Interviewer: What surface does this binder cover?

Designer: A mostly helical face of a helix-turn-helix transcriptional regulator from Actinomycetes, along with an adjoining loop. Hydrophobic side chains lie there among arginines and glutamates.

Interviewer: The target's sequence is: MSSEAAPTRPRVCGIADALVLVGDRWALLALRELGFGVGRFNDIQVNTGAPRASLSARLRSLEEGGLVERRRYSEHPPRDEYLLTEAGRELLPVLADLRAWGEKYASPIVRGTSP

The starting design, an 86-residue minibinder, is: MRRLSPKLRRIVRQAYRILAEADYVAEHDPNPDAARLRRYESQINAFLRMIREGQLSELDPYTLAFLDAEYSAMIRRLERKIRALQ

Folding the sequences together gives this model.
Amino acid sequence: MSSEAAPTRPRVCGIADALVLVGDRWALLALRELGFGVGRFNDIQVNTGAPRASLSARLRSLEEGGLVERRRYSEHPPRDEYLLTEAGRELLPVLADLRAWGEKYASPIVRGTSP
Amino acid sequence: MRRLSPKLRRIVRQAYRILAEADYVAEHDPNPDAARLRRYESQINAFLRMIREGQLSELDPYTLAFLDAEYSAMIRRLERKIRALQ
């Protein structure tokens, strides 16, 4: 009945929970754009290079997760833009740290450059 | 965006346009002009001064810290590129 071995099931933690919401490159790159004040879908798409369907799905997931919201900025014609919520803005320090880490360790590998 | 005055929104958008141009030139121009890179540096430093002098105080502290960190990182990148050309 009881096991003598260490648990083999996946751990549950805040990192795992966060990755459910933002564990996708397009999700993180969209959040980056919103941090820079770019909130219109087409502008986010151009700046990230994301396929439109992928970006649409990620922004919907971020909205459902409470990290982004949509706001109407034009009524005629109706047009929306995306904005960070308070929860989304509190993720910005994580993005800045990811950029710093990436510059130091990832860019040499990804771009093939030697220090 | 609706929280910023139209003037400040234009300033923030222009700063990001400059950052994107600098990013492209520093990464994809095989032989960039050092004077061009220094012009980007000057423009980005001007935006950083606005942040640090409180001229964008309508933005929340997380966004301000993010912008400061990201534009500062671009300055460091431009300085590195300029040194590599000399």

How is each mutant judged?

Designer: Against the working design, the best so far. The structures, and every verdict of stronger, weaker or unchanged binding, are computed rather than measured.

Interviewer: Is binding preserved, improved or reduced following R to K at binder position 76?

Designer: Preserved, the prediction says. R76, on helix 3, sits near the like charge of target R99, while lysine makes no lasting contact. Any relief from repulsion seems too small to matter, and R76 stays.

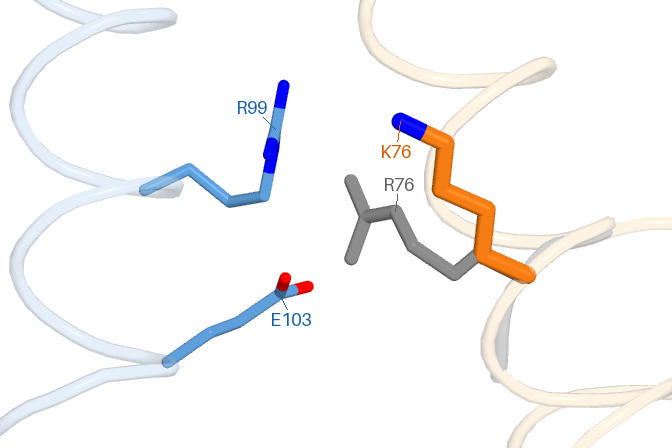
R to K at position 76, with the old side chain gray, the new one orange, and target R99 and E103 blue. These views use one predicted model apiece and draw its polar contacts as dashes; the text follows the consensus of the predictions, so the two can differ.

Interviewer: Does R to W at position 13, with E to Y at position 70, improve recognition of the target?

Designer: No, predicted recognition worsens greatly. On helix 1, R13 lies near target R40, and tryptophan finds no steady partner. On helix 3, E70 rests against target F36 and forms a salt bridge with R99. Tyrosine touches both, plus target R32, but loses the bridge. That is a plausible cause, though the substitutions are not separated.

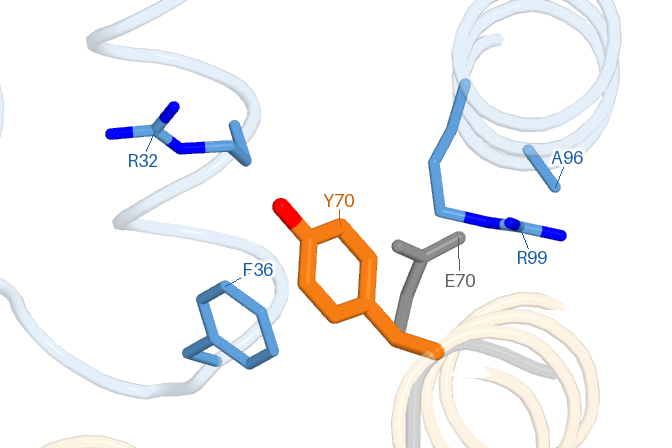
E to Y at position 70, with target R32, F36, A96 and R99.

Interviewer: Does the mutant with Y to L at position 16 retain, exceed or fall short of the working design's binding?

Designer: It is predicted to fall short. Y16, on helix 1, lies against target E33, F36 and V38 and hydrogen-bonds to E33. Leucine keeps the two hydrophobic partners but loses E33, which suggests that tyrosine's reach and hydroxyl matter.

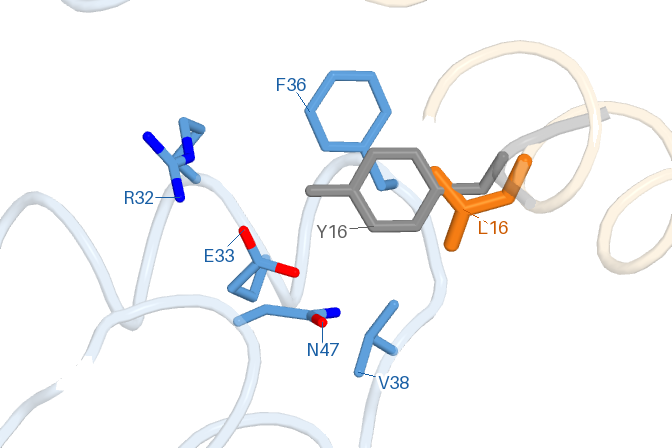
Y to L at position 16, with target E33, F36 and V38.

Interviewer: How would you describe the impact of T to I at position 63?

Designer: Positive, most likely, going by the prediction. T63, on helix 3, only grazes target G35, R89 and L92. Isoleucine settles against R89, probably because a larger nonpolar group suits the hydrocarbon part of arginine. This mutant becomes the working design.

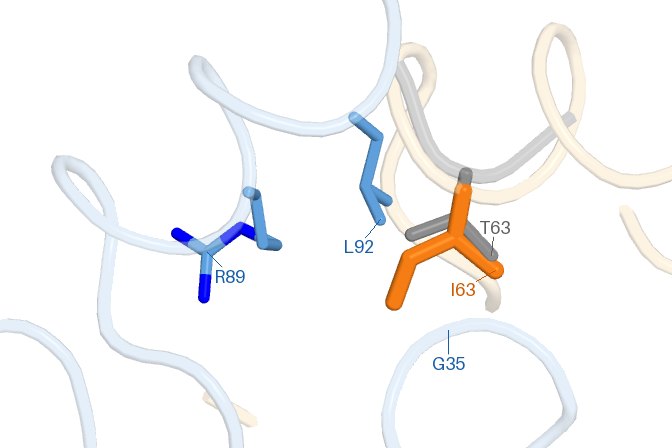
T to I at position 63, with target G35, R89 and L92.

Interviewer: Is binding preserved, improved or reduced after D to A at position 23?

Designer: Preserved, as modelled. Neither side chain at this helix 1 position holds a contact with the target, so removing the charge appears to change little. D23 stays.

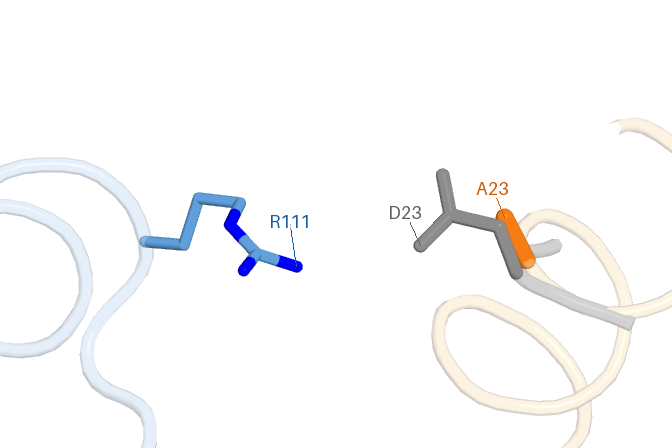
D to A at position 23, with target R111.

Interviewer: Do L to M at position 67 and A to L at position 73 confer better recognition?

Designer: No, computed recognition is far worse. Both sit on helix 3. Methionine meets target F36 as L67 does, and L73 keeps alanine's contact with target R99 while adding E103. Elsewhere, binder L19 gains target F36 and binder M1 loses target L83. These contacts don't explain so large a drop.

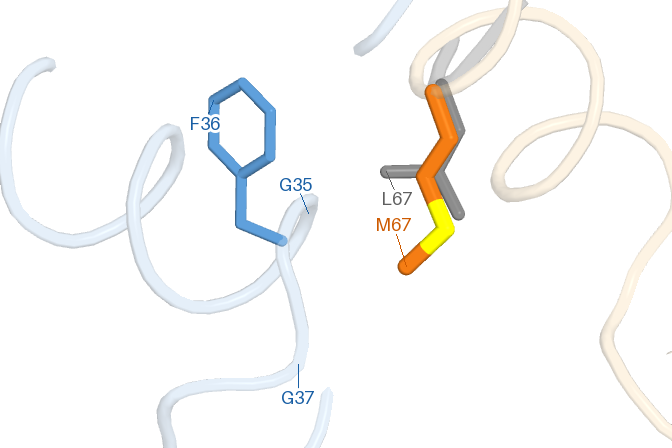
L to M at position 67, with target G35, F36 and G37.

Interviewer: With Y to R at position 16 and I to R at position 63, does binding match, exceed or fall short of the working design's?

Designer: It falls far short in the prediction. R16 gives up target E33, and R63 gives up target R89. They hydrogen-bond instead to the target backbone at F36 and G35 respectively, and binder R76 gains a salt bridge to target E103. The new bonds apparently cannot offset the lost contacts, or perhaps the added positive charge on an arginine-rich face.

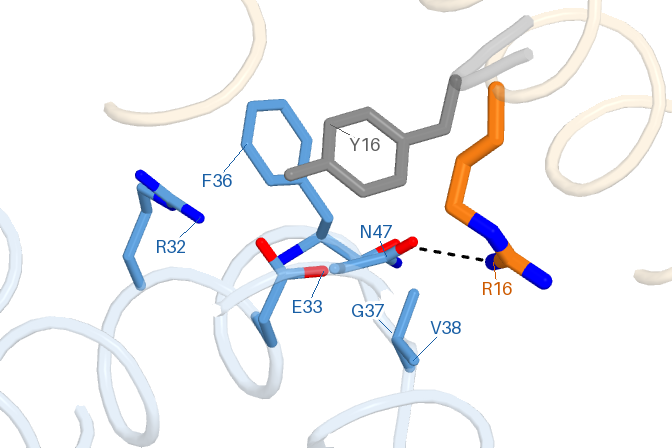
Y to R at position 16, with target E33, F36 and V38.

Interviewer: What is the impact of E to D at position 70?

Designer: Strongly negative, most likely: the mutant has no reliable predicted placement on the target. Aspartate keeps the charge but is one carbon shorter. I infer that E70 needs its full length to lie against target F36 and pair with R99.

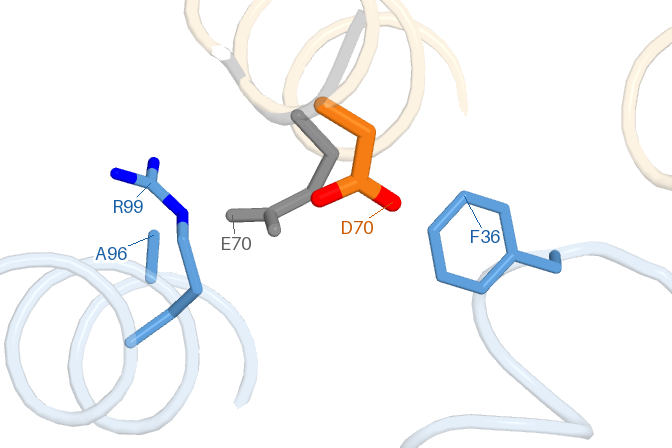
E to D at position 70, laid onto the earlier design's pose, with target F36, A96 and R99.

Interviewer: Does A to V at position 69 preserve, improve or reduce binding?

Designer: It is expected to preserve it. At this helix 3 position, alanine and valine both just brush target A96 and R99, so the extra bulk seems to add nothing useful. A69 remains.

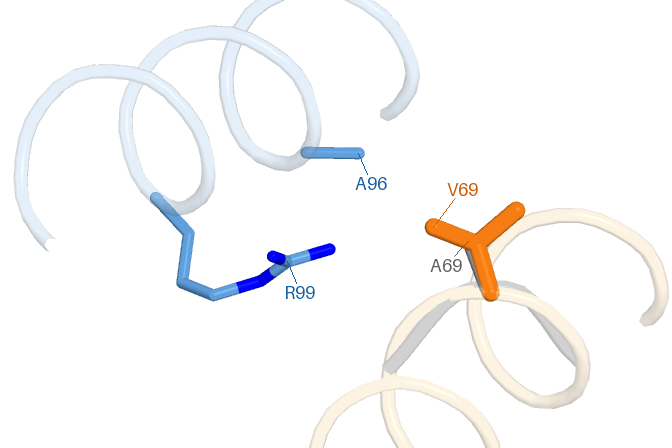
A to V at position 69, with target A96 and R99.

Interviewer: Does recognition improve with R to L at position 3 and Y to W at position 71?

Designer: No, it worsens sharply in the model. R3, in the opening loop, hardly reaches the target, whereas leucine lies against target R71, Y73, E81 and L83. On helix 3, tryptophan meets target F36 as tyrosine does. Binder R9 even gains a salt bridge to target E81, though binder M1 leaves L83. The contacts don't account for the loss, and a more extensive interface need not be a better one.

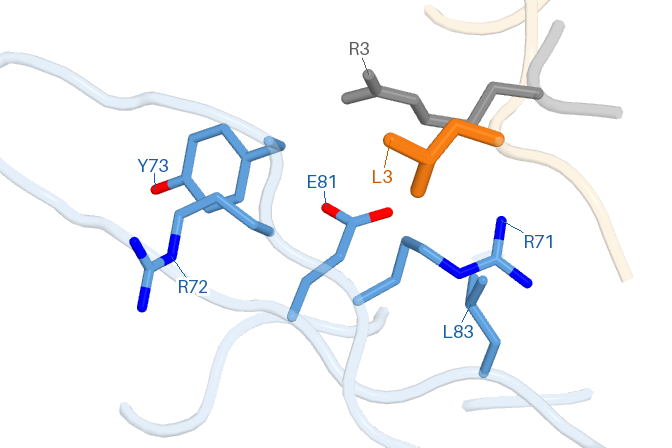
R to L at position 3, with target R71, Y73, E81 and L83.

Interviewer: Take Y to R at position 16 with E to Q at position 70. Does it retain, exceed or fall short of the working design's binding?

Designer: Its predicted binding falls far short. R16 again trades target E33 for the backbone of F36. Q70 still touches target F36, but offers R99 a neutral hydrogen bond in place of a salt bridge. Either loss could contribute.

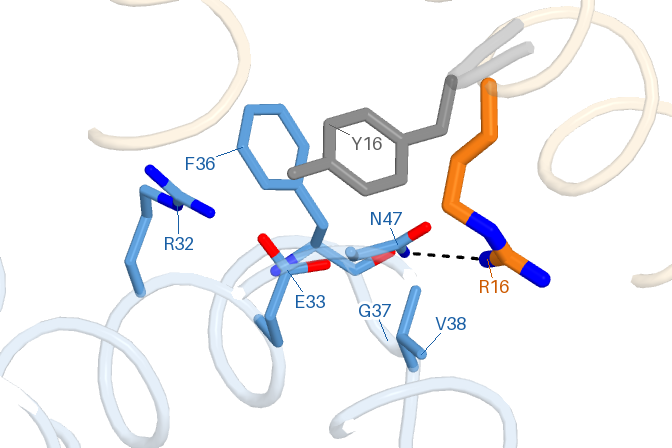
Y to R at position 16, with target E33, F36 and V38.

Interviewer: How would you describe the effect of Y to L at position 16 with D to I at position 60?

Designer: Very negative, most likely, and the model settles on no convincing complex. Y16's hydroxyl goes, as does the charge that lets D60, in a loop before helix 3, form a salt bridge with target R89. Leucine alone at 16 costs less in the starting design, hinting that D60 matters too.

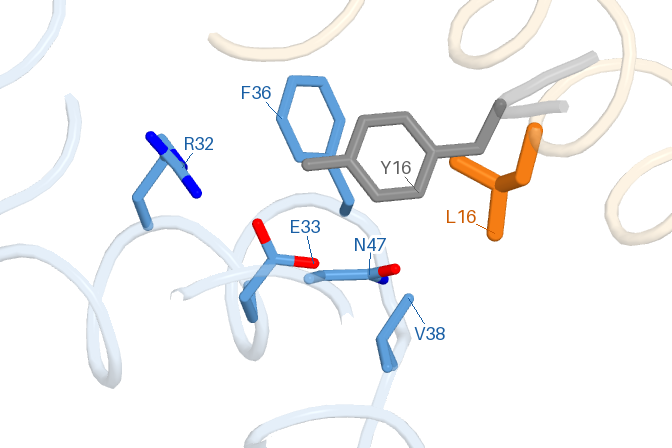
Y to L at position 16, with target E33, F36 and V38.

Interviewer: Is binding preserved, improved or reduced following E to S at position 27?

Designer: Preserved, by the computation. E27, on helix 1, forms a salt bridge with target R111, and serine hydrogen-bonds to the same residue. This bridge seems replaceable, but with no gain, E27 stays.

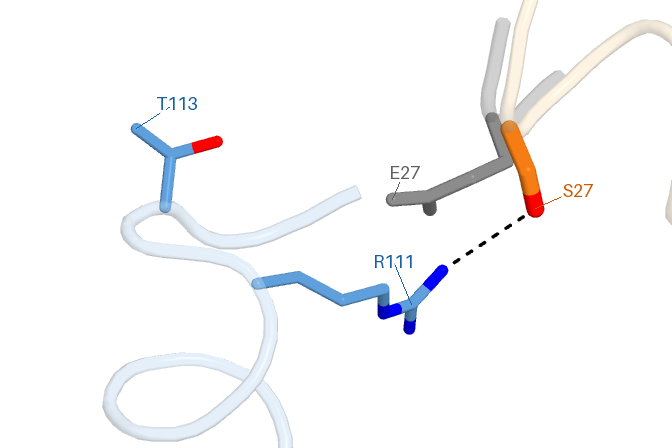
E to S at position 27, with target R111 and T113.

Interviewer: Do A to L at position 20 and L to Q at position 67 confer improved recognition?

Designer: Yes, predicted recognition improves. A20, on helix 1, has no steady contact, and leucine just reaches target N47. Q67 keeps L67's contact with target F36 and adds a hydrogen bond to the backbone of G35. Binder L19 also meets F36, while binder M1 and E27 lose some packing. Glutamine's amide may suit the exposed backbone, but neither substitution can take sole credit. Both join the working design.

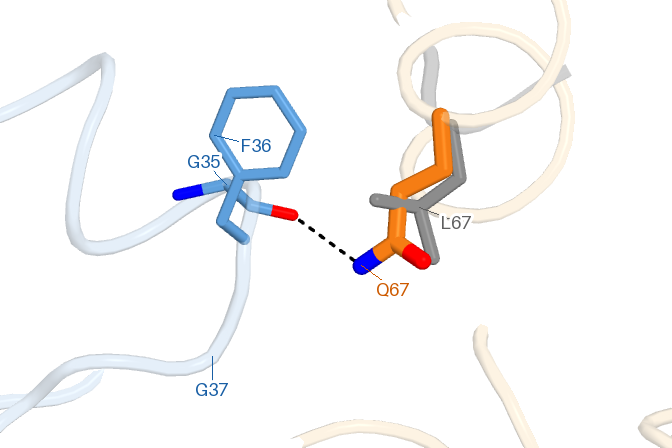
L to Q at position 67, with target G35, F36 and G37.

Interviewer: Does the mutant with Y to L at position 62 retain, exceed or fall short of that design's binding?

Designer: It is predicted to retain it. On helix 3, either residue rests against target R89, E90 and P93, so the aromatic ring looks optional. Y62 is kept.

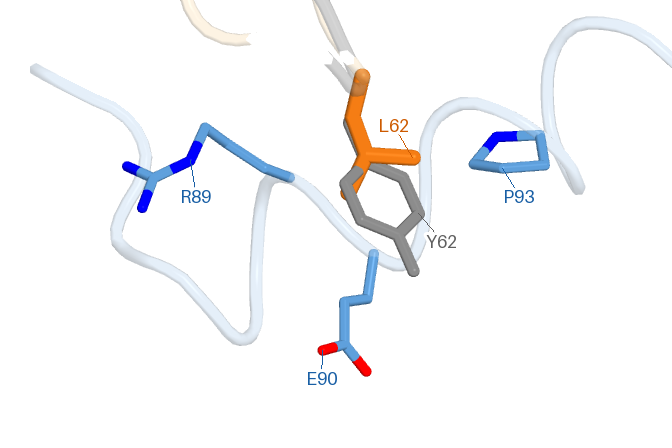
Y to L at position 62, with target R89, E90 and P93.

Interviewer: What impact do F to D at position 66 and E to D at position 70 have?

Designer: A severely negative one, most likely, with no dependable binding mode predicted. F66, on helix 3, covers target R32, G35, F36 and L92, and a small charged residue is probably a poor substitute. But aspartate at 70 is very damaging alone in the predictions, so F66's share is unknown.

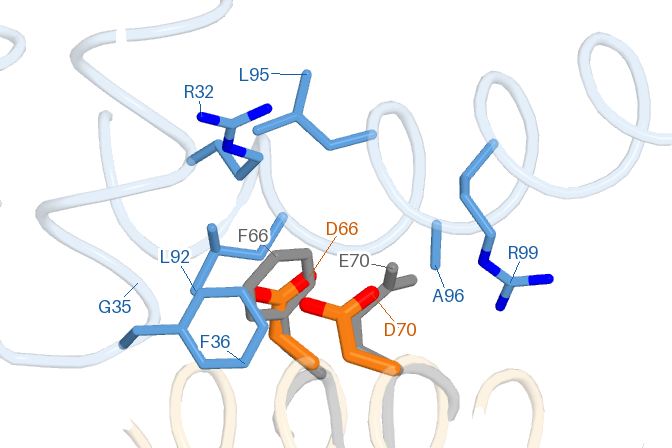
F to D at position 66 and E to D at position 70, laid onto the earlier design's pose, with target R32, G35, F36, L92 and R99.

Interviewer: Does H to R at position 28, with I to V at position 75, improve recognition?

Designer: No; modelled recognition is essentially unaffected. These positions, on helices 1 and 3, make no sustained target contact before or after, and neither substitution is adopted.

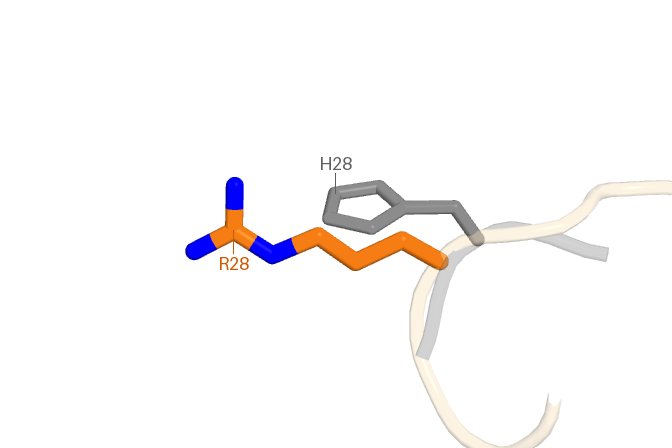
H to R at position 28, with no target residue close enough to draw.

Interviewer: And R to K at position 2 with I to V at position 75: does it retain, exceed or fall short of the working design's binding?

Designer: It retains it, as computed. Both substitutions are conservative, and neither the loop residue at 2 nor the helical one at 75 engages the target steadily in either form. The working design stands.

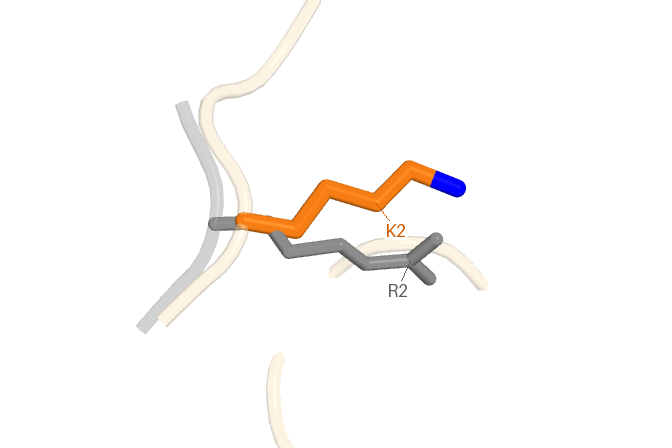
R to K at position 2, with no target residue close enough to draw.

Interviewer: Which design is best overall?

Designer: The one carrying T to I at position 63, A to L at position 20 and L to Q at position 67. It is predicted to bind far better than the start, with a confidently modelled interface.

Its sequence is: MRRLSPKLRRIVRQAYRILLEADYVAEHDPNPDAARLRRYESQINAFLRMIREGQLSELDPYILAFQDAEYSAMIRRLERKIRALQ

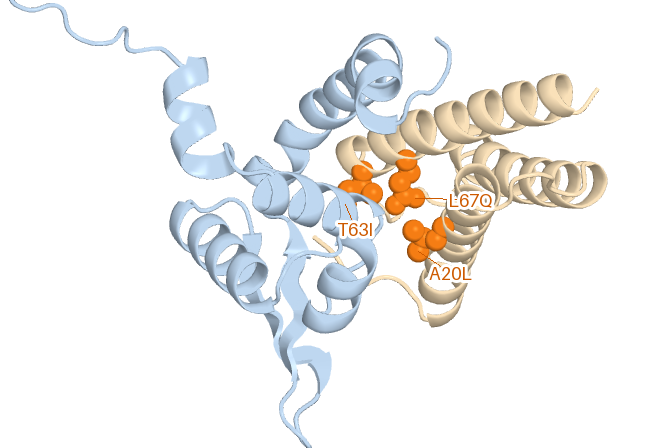
The whole final complex, with the target pale blue, the binder pale orange and the side chains that differ from the start as orange spheres.

Interviewer: What does this target want from a binder?

Designer: The predictions favor surrounding target F36, here with binder Y16, L19, F66, Q67, E70 and Y71, while satisfying the polar groups nearby. The clearest preferences are tyrosine at 16, to reach target E33, and glutamate at 70, apparently long enough to pair with target R99. They also favor nonpolar isoleucine at 63 against target R89, and glutamine at 67, bonded to the target backbone, together with leucine at 20. An acid at 60 and a large hydrophobic ring at 66 look worth keeping, though that evidence comes from paired substitutions.

Binder positions 27, 62, 69 and 76 tolerate the replacements tried. The predictions argue against shortening or neutralizing E70, placing arginines at 16 and 63, and enlarging side chains merely to touch more of the target.